The target is a bacterial regulatory protein of the AsnC/Lrp family.

Target sequence: MEARAYVLIEAESGKIGEVLTALRAIDGLIAVDAVTGPYDIVATVQTPDPRQIGRLVMSEIHAISGIKRTITCMVIG

Starting antibody Fv, with heavy (H:) and light (L:) chains each numbered sequentially: VH: QVQLVQSGAEVKKPGASVKVSCKASGYTFTSYFMHWVRQAPGQGLEWMGYIYPFVGKTKYNEKFRGKATMTSDTSASTAYMELSSLRSDDTAVYYCARNEFGAHYLDYWGQGTTVTVSS VL: DIVMTQSPSTLSASVGDRVTITCKASQDIKSRLAWYQQKPGKAPKLLISDATTLQSGVPSRFSGSGSGTEFTLTISSLQPDDFATYFCQQHFGGLFTFGQGTKLEIK

Predicted starting complex, target first:
Amino acid sequence: MEARAYVLIEAESGKIGEVLTALRAIDGLIAVDAVTGPYDIVATVQTPDPRQIGRLVMSEIHAISGIKRTITCMVIG
Amino acid sequence: QVQLVQSGAEVKKPGASVKVSCKASGYTFTSYFMHWVRQAPGQGLEWMGYIYPFVGKTKYNEKFRGKATMTSDTSASTAYMELSSLRSDDTAVYYCARNEFGAHYLDYWGQGTTVTVSS
Amino acid sequence: DIVMTQSPSTLSASVGDRVTITCKASQDIKSRLAWYQQKPGKAPKLLISDATTLQSGVPSRFSGSGSGTEFTLTISSLQPDDFATYFCQQHFGGLFTFGQGTKLEIK
Repeated sequence: MEARAYVLIEAESGKIGEVLTALRAIDGLIAVDAVTGPYDIVATVQTPDPRQIGRLVMSEIHAISGIKRTITCMVIG
Repeated sequence: QVQLVQSGAEVKKPGASVKVSCKASGYTFTSYFMHWVRQAPGQGLEWMGYIYPFVGKTKYNEKFRGKATMTSDTSASTAYMELSSLRSDDTAVYYCARNEFGAHYLDYWGQGTTVTVSS
Repeated sequence: DIVMTQSPSTLSASVGDRVTITCKASQDIKSRLAWYQQKPGKAPKLLISDATTLQSGVPSRFSGSGSGTEFTLTISSLQPDDFATYFCQQHFGGLFTFGQGTKLEIK
């Protein structure tokens, strides 16, 4: 079963540009957008194996300097 | 039994185009990125870019943007790379190589396709 | 862009020698480095992933070490089958970059 997720990302003050650049270098992220609202960035991942989403978040996204927190929203509908 | 089988050698004249194929077997084609790597005679390896067949995303080394076009046919488990406006310095061996989602290396390679551009 | 520099460009050695090939990255790439072996007329073969992880079917005389900006491929006791060209490859910042290669020749 294929999986899609939106990762909501809050960056440290003054770090949004650096975090955007780092996220856009991650090949598994098919879209990375700066947004308005309570989070600064929304990243989209789509993969045939939903376990790959968790590994991407932990090993690639969380490794980026300047991220305060993330929330992973799995698409269910 | 992962296997990447590329199309045969091509001899082209300057200004022509060529389309190299890479047929995958032994794994789920859409679960892996497919990369293209060039090796000019007597030279090292040069990364050209990739396609992610699951969603059709491509990424190019800027040196080859506009020169190379990477596509795939998921129903045939085949990746393609087309080179346009060929010049003599496009003479090289072109490899396809796969990359697991989230991995940082190319674990299986095709046998290579020799493209020769001569007038 | 990240530049990968291999040294030496050519290495002459005898069967049984311990050989070392070095790869330097122009910036910190963590452990996102792979080593490949290529024989004339053949495709590259993955030897080592993630700086240190030996691939299945690769002889244990091959080992990799390093992190950050300096990486080493070591062959502990050179065999006739090991005479080839070796490439390092990085994958940090979304790009794949190869070193220029090290040709390992029989002395």

All structures are models, and every effect on binding is computed from them, not measured.

The first candidate carries L:G93K, which would probably leave binding about the same. L:Gly93, in CDR-L3, only grazes target Ala25, and the much longer lysine does no more. The starting design remains the parent sequence.

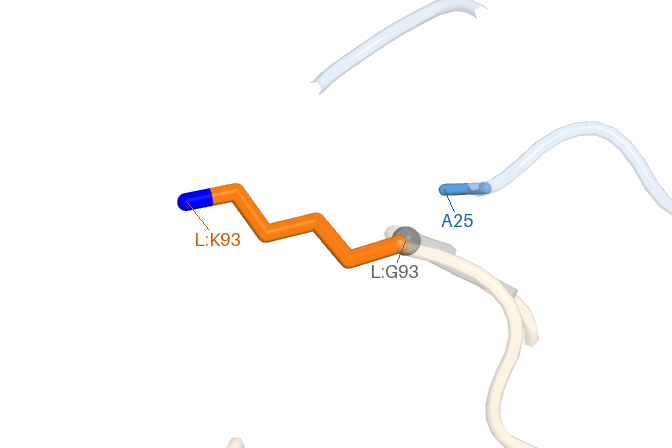
L:G93K beside target Ala25, with the old residue gray, the new one orange and the target blue. In every panel, a dashed line is a polar contact in that particular model; the text goes by what most predictions agree on, which may be fewer bonds.

Should H:N99R and L:S31N be made together, recognition is predicted to continue essentially unaltered. In CDR-H3, H:Asn99 has no lasting target contact, whereas arginine lies against target Asp27 and forms a salt bridge. Neither residue at L:31 engages the target. Meanwhile, H:His104 and L:Arg32 lose their bonds to target Glu60, which may cancel the gain. Neither replacement is kept.

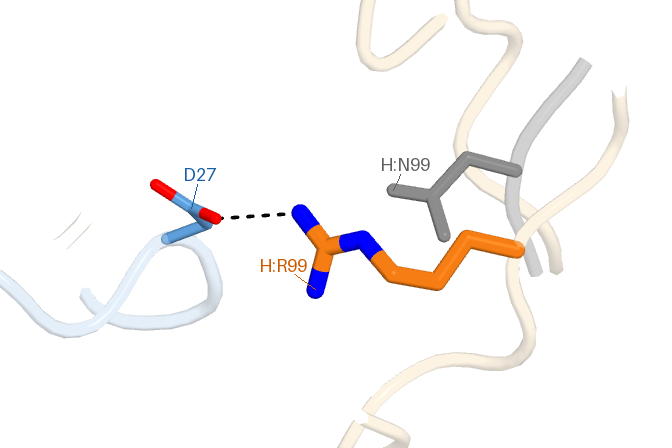
H:N99R beside target Asp27.

For predicted binding, H:K57N is severely detrimental. H:Lys57, in CDR-H2, hydrogen bonds to the target backbone at Asp27 and Leu29, while asparagine, probably too short to reach, makes no stable contact. Nearby H:Tyr52 and H:Val55 also let go of target Gln46, suggesting that the lysine helps seat the whole loop.

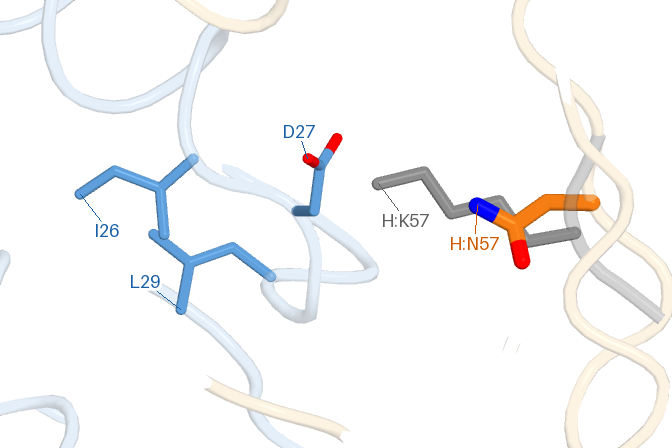
H:K57N with target Ile26, Asp27 and Leu29.

With H:F54G present, the binder's hold is expected to loosen. The CDR-H2 ring of H:Phe54 rests against target Glu2, Gln46, Thr47 and Pro48, but glycine only brushes Gln46. New packing of H:Ser31 against target Pro48 and H:Val55 against target Ile30 apparently cannot replace that broad surface.

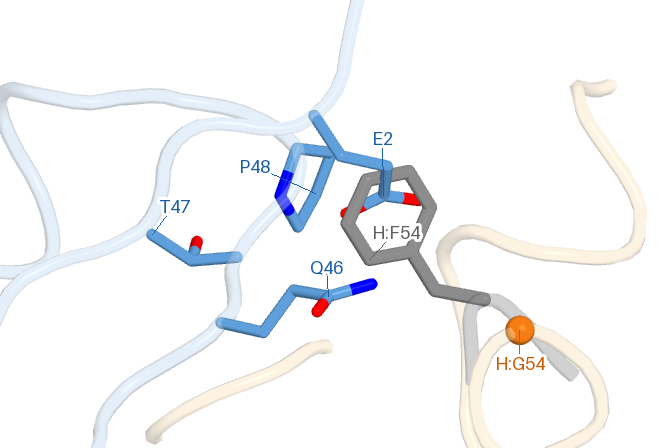
H:F54G with target Glu2, Gln46, Thr47 and Pro48.

The H:F33Y candidate shows greatly reduced binding in the model. H:Phe33, in CDR-H1, sits against target Asp27. The added hydroxyl may be hard to accommodate there, but the complex cannot be modelled reliably, so there are no new contacts to confirm this.

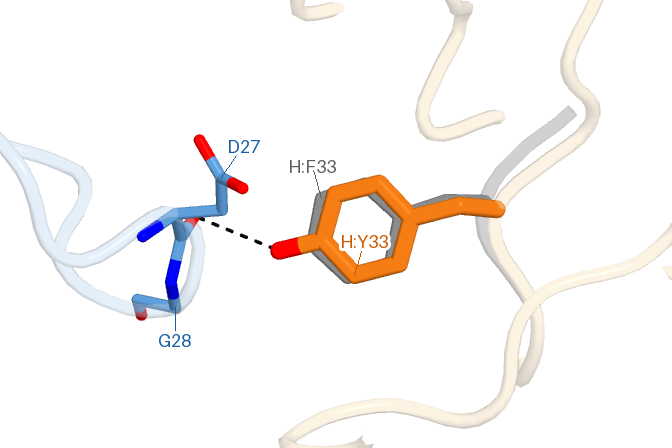
H:F33Y with target Asp27 and Gly28.

If H:F54V were made, binding would probably be compromised. Valine only skims target Glu2 and Gln46, giving up the ring's packing against Thr47 and Pro48. H:Ser31 and H:Phe101 now meet Pro48 and H:Val55 meets target Ile30, but H:His104 loses its hydrogen bond to target Glu60. Hydrophobic character without the ring's reach seems insufficient.

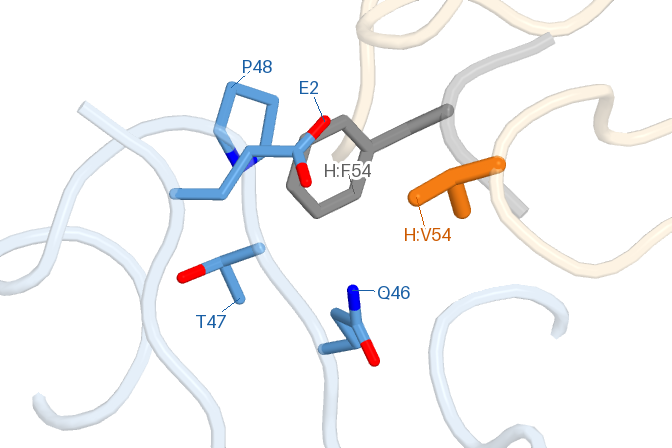
H:F54V with target Glu2, Gln46, Thr47 and Pro48.

Should H:F54I and H:F101Q be combined, predicted recognition deteriorates sharply. Besides the ring at H:54, this removes the CDR-H3 ring that lies against target Gly28, Val45, Thr47, Gln52 and Leu56. Polar glutamine plausibly suits that partly hydrophobic patch poorly, but no dependable binding geometry emerges, and the loss cannot be divided between the replacements.

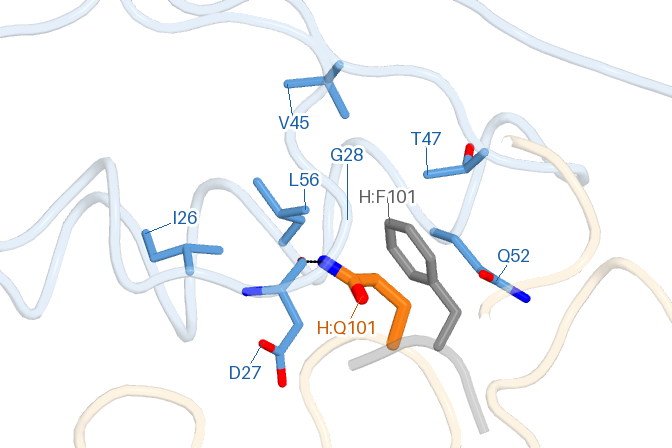
H:F101Q amid target residues including Gly28, Val45, Thr47, Gln52 and Leu56.

For modelled binding, H:Y52F is detrimental. H:Tyr52, in CDR-H2, hydrogen bonds to the backbone of target Gln46. Phenylalanine keeps the ring but lacks the hydroxyl and makes only marginal contact, so the hydrogen bond appears to be what this position contributes.

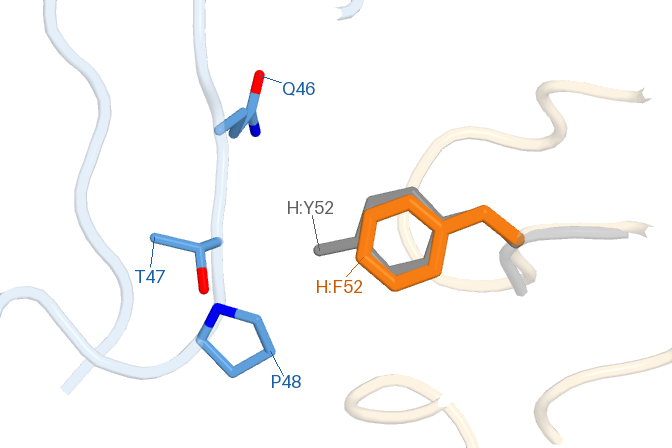
H:Y52F with target Gln46, Thr47 and Pro48.

Provided H:G102V and L:G93K are both present, the binder's hold is predicted to tighten. H:Gly102, in CDR-H3, hardly reaches target Glu60, whereas valine settles against Arg55 and Leu56 on the target helix, and H:Glu100 gains a salt bridge to Arg55. L:Lys93 still only grazes target Ala25 and is neutral alone, so the gain probably comes from valine filling space beside the helix. This candidate, with both replacements, becomes the parent sequence.

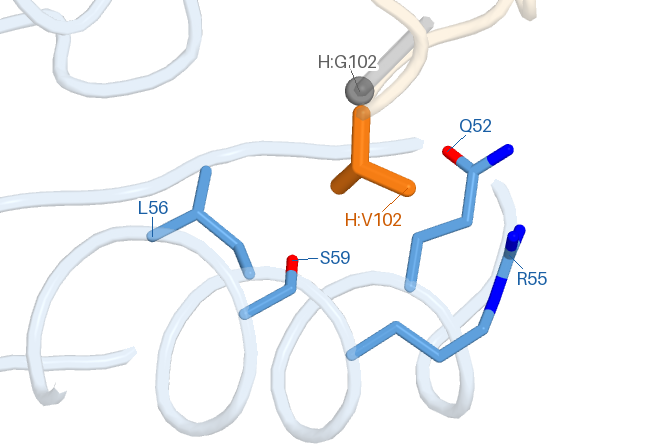
H:G102V with target Gln52, Arg55, Leu56 and Ser59.

The H:S31R candidate shows improved computed binding. H:Ser31, in CDR-H1, makes only glancing contact with target Pro48 and Gln52. Arginine extends along Pro48 and Asp49 and forms a salt bridge with the latter. These gains seem to outweigh its closeness to the positive charges of target Arg51 and Arg55. H:S31R joins the parent sequence.

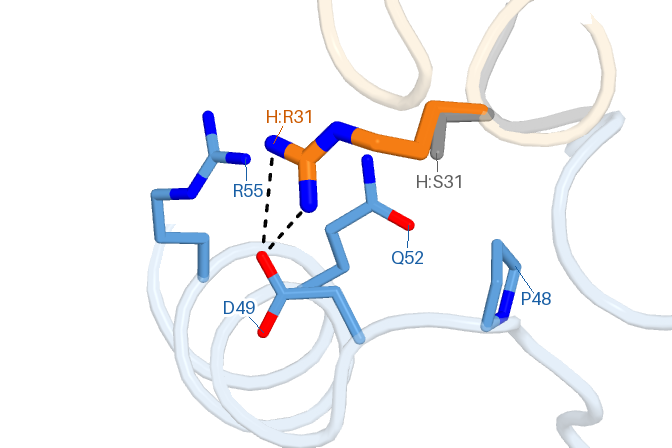
H:S31R with target Pro48, Asp49, Gln52 and Arg55.

If H:V55H were made, binding would probably be badly compromised. H:Val55 fits against target Gln46, while the larger, more polar histidine only brushes Ile30 and Gln46. The backbone hydrogen bonds from H:Tyr52 to Gln46 and H:Lys57 to target Asp27 vanish, as does H:Phe101 packing with target Val45. Histidine may therefore unsettle CDR-H2 and its surroundings.

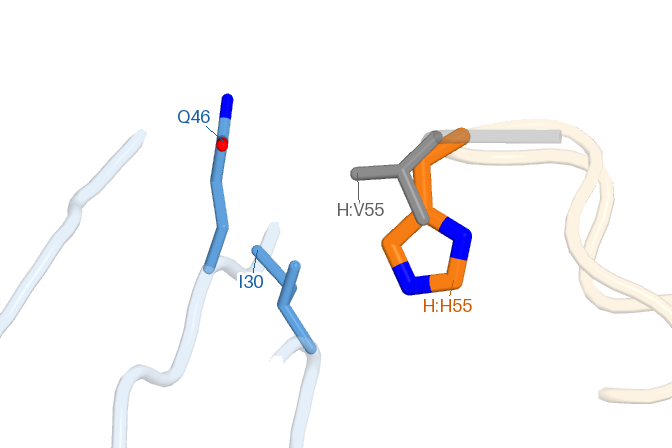
H:V55H with target Ile30 and Gln46.

Should H:F54G and H:V55M be made together, recognition is expected to deteriorate greatly. Both original side chains lie against target Gln46, and without them the model finds no trustworthy arrangement. Glycine alone is unfavorable in the earlier parent sequence, but methionine's own effect is unresolved.

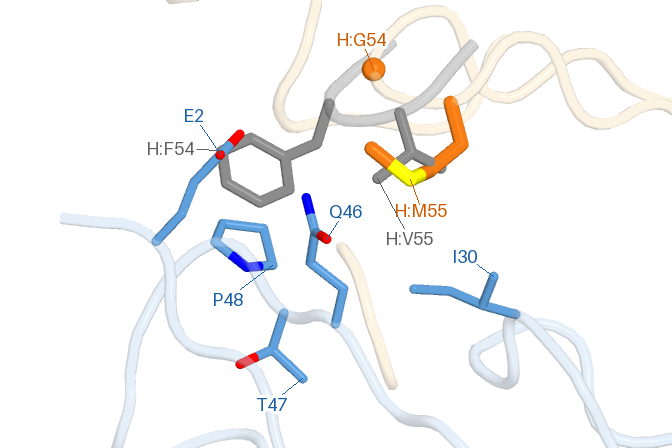
H:F54G and H:V55M with target Glu2, Ile30, Gln46, Thr47 and Pro48.

For predicted binding, H:N99R on its own is beneficial. Arginine again replaces an unengaged asparagine with packing and a salt bridge at target Asp27. H:Arg31 gains a backbone hydrogen bond to target Gln52 and is no longer close to target Arg55, although H:Phe101 loses target Thr47. Unlike in the earlier pairing, the bonds to target Glu60 survive, which could reflect either the absence of L:S31N or the changed background. H:N99R enters the parent sequence.

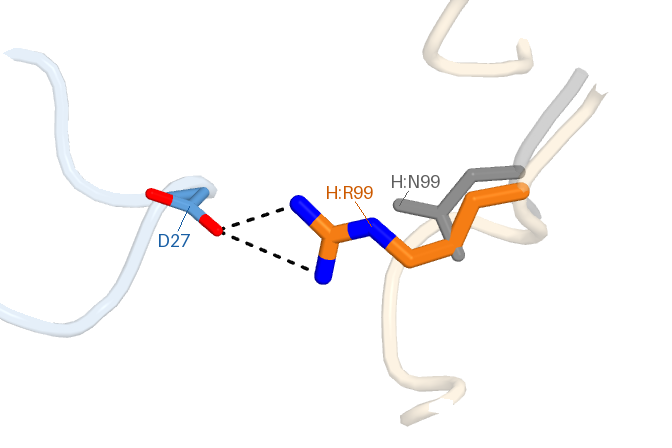
H:N99R with target Asp27.

With H:V102L present, the modelled hold loosens. Valine here contacts target Arg55, Leu56 and Glu60, and leucine keeps only Arg55 and Leu56. Also lost are the H:Glu100 salt bridge to Arg55, the H:Arg31 bond to target Gln52 and H:Phe101 packing with target Val45. The longer side chain may push CDR-H3 out of position.

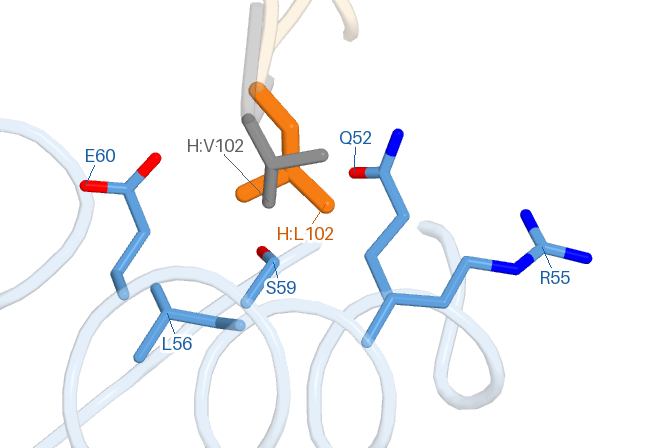
H:V102L with target Gln52, Arg55, Leu56, Ser59 and Glu60.

The candidate with H:F33P and H:R99K shows far weaker predicted binding. Both parent residues contact target Asp27. Lysine keeps the charge but not arginine's flat guanidinium group, while proline removes the aromatic ring and may distort CDR-H1. The modelled complex is too uncertain to explain the loss, and neither replacement can be singled out.

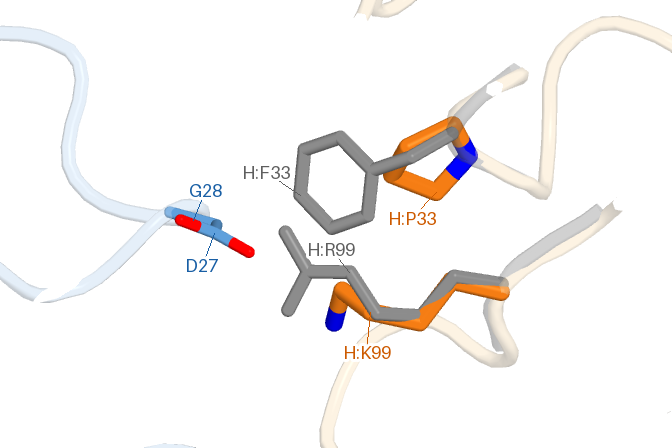
H:F33P and H:R99K with target Asp27 and Gly28.

If H:F33W were made, binding would probably suffer heavily. Tryptophan keeps the contact with target Asp27 and adds Gly28, and L:Gly94 gains a backbone hydrogen bond with target Ala25. However, H:Lys59 loses its salt bridge to Asp27, and H:Arg31 and H:Tyr52 lose their bonds to target Gln52 and Gln46. As the tyrosine result also suggests, there seems to be little room for more than phenylalanine.

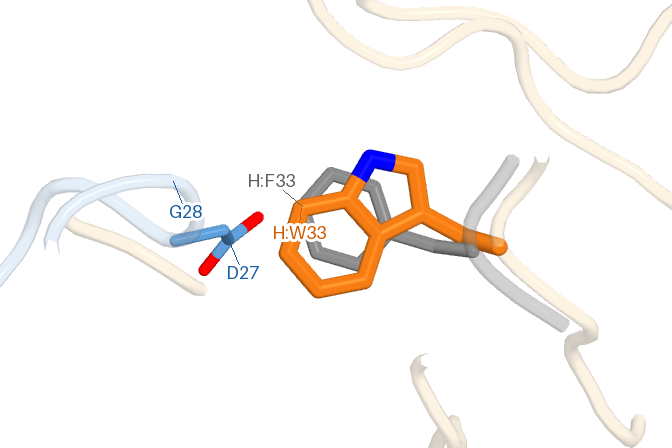
H:F33W with target Asp27 and Gly28.

The best design overall carries H:S31R, H:N99R, H:G102V and L:G93K. Its interface is modelled with confidence, and it is predicted to bind far better than the start.

Final sequence: VH: QVQLVQSGAEVKKPGASVKVSCKASGYTFTRYFMHWVRQAPGQGLEWMGYIYPFVGKTKYNEKFRGKATMTSDTSASTAYMELSSLRSDDTAVYYCARREFVAHYLDYWGQGTTVTVSS VL: DIVMTQSPSTLSASVGDRVTITCKASQDIKSRLAWYQQKPGKAPKLLISDATTLQSGVPSRFSGSGSGTEFTLTISSLQPDDFATYFCQQHFKGLFTFGQGTKLEIK

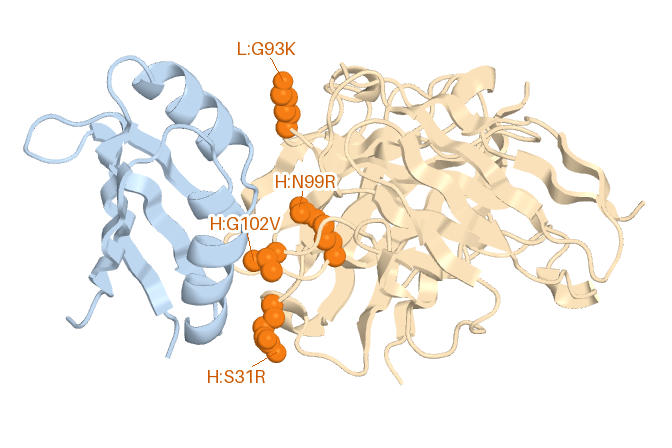
The final complex, with the target pale blue, the binder pale orange and the changed side chains as orange spheres.

The predictions favor a binder that surrounds target Asp27 with positive charge from H:Arg99 and H:Lys59, a hydrogen bond from H:Tyr50 and the ring of H:Phe33. They favor side chains able to reach and hydrogen bond to the target backbone, namely H:Lys57 and H:Tyr52. Broad packing comes from H:Phe54 around target Gln46 to Pro48 and H:Phe101 between target Val45 and Leu56, with compact valines alongside at H:55 and H:102. Complementary polar groups complete the interface: H:Arg31 for target Asp49, H:Glu100 for target Arg55, and H:His104 and L:Arg32 for target Glu60.

The predictions argue against removing the packing rings, shortening H:Lys57, dropping the H:Tyr52 hydroxyl or adding bulk at H:33, H:55 or H:102. A new contact appears most useful when the surrounding hydrogen bonds and salt bridges survive it.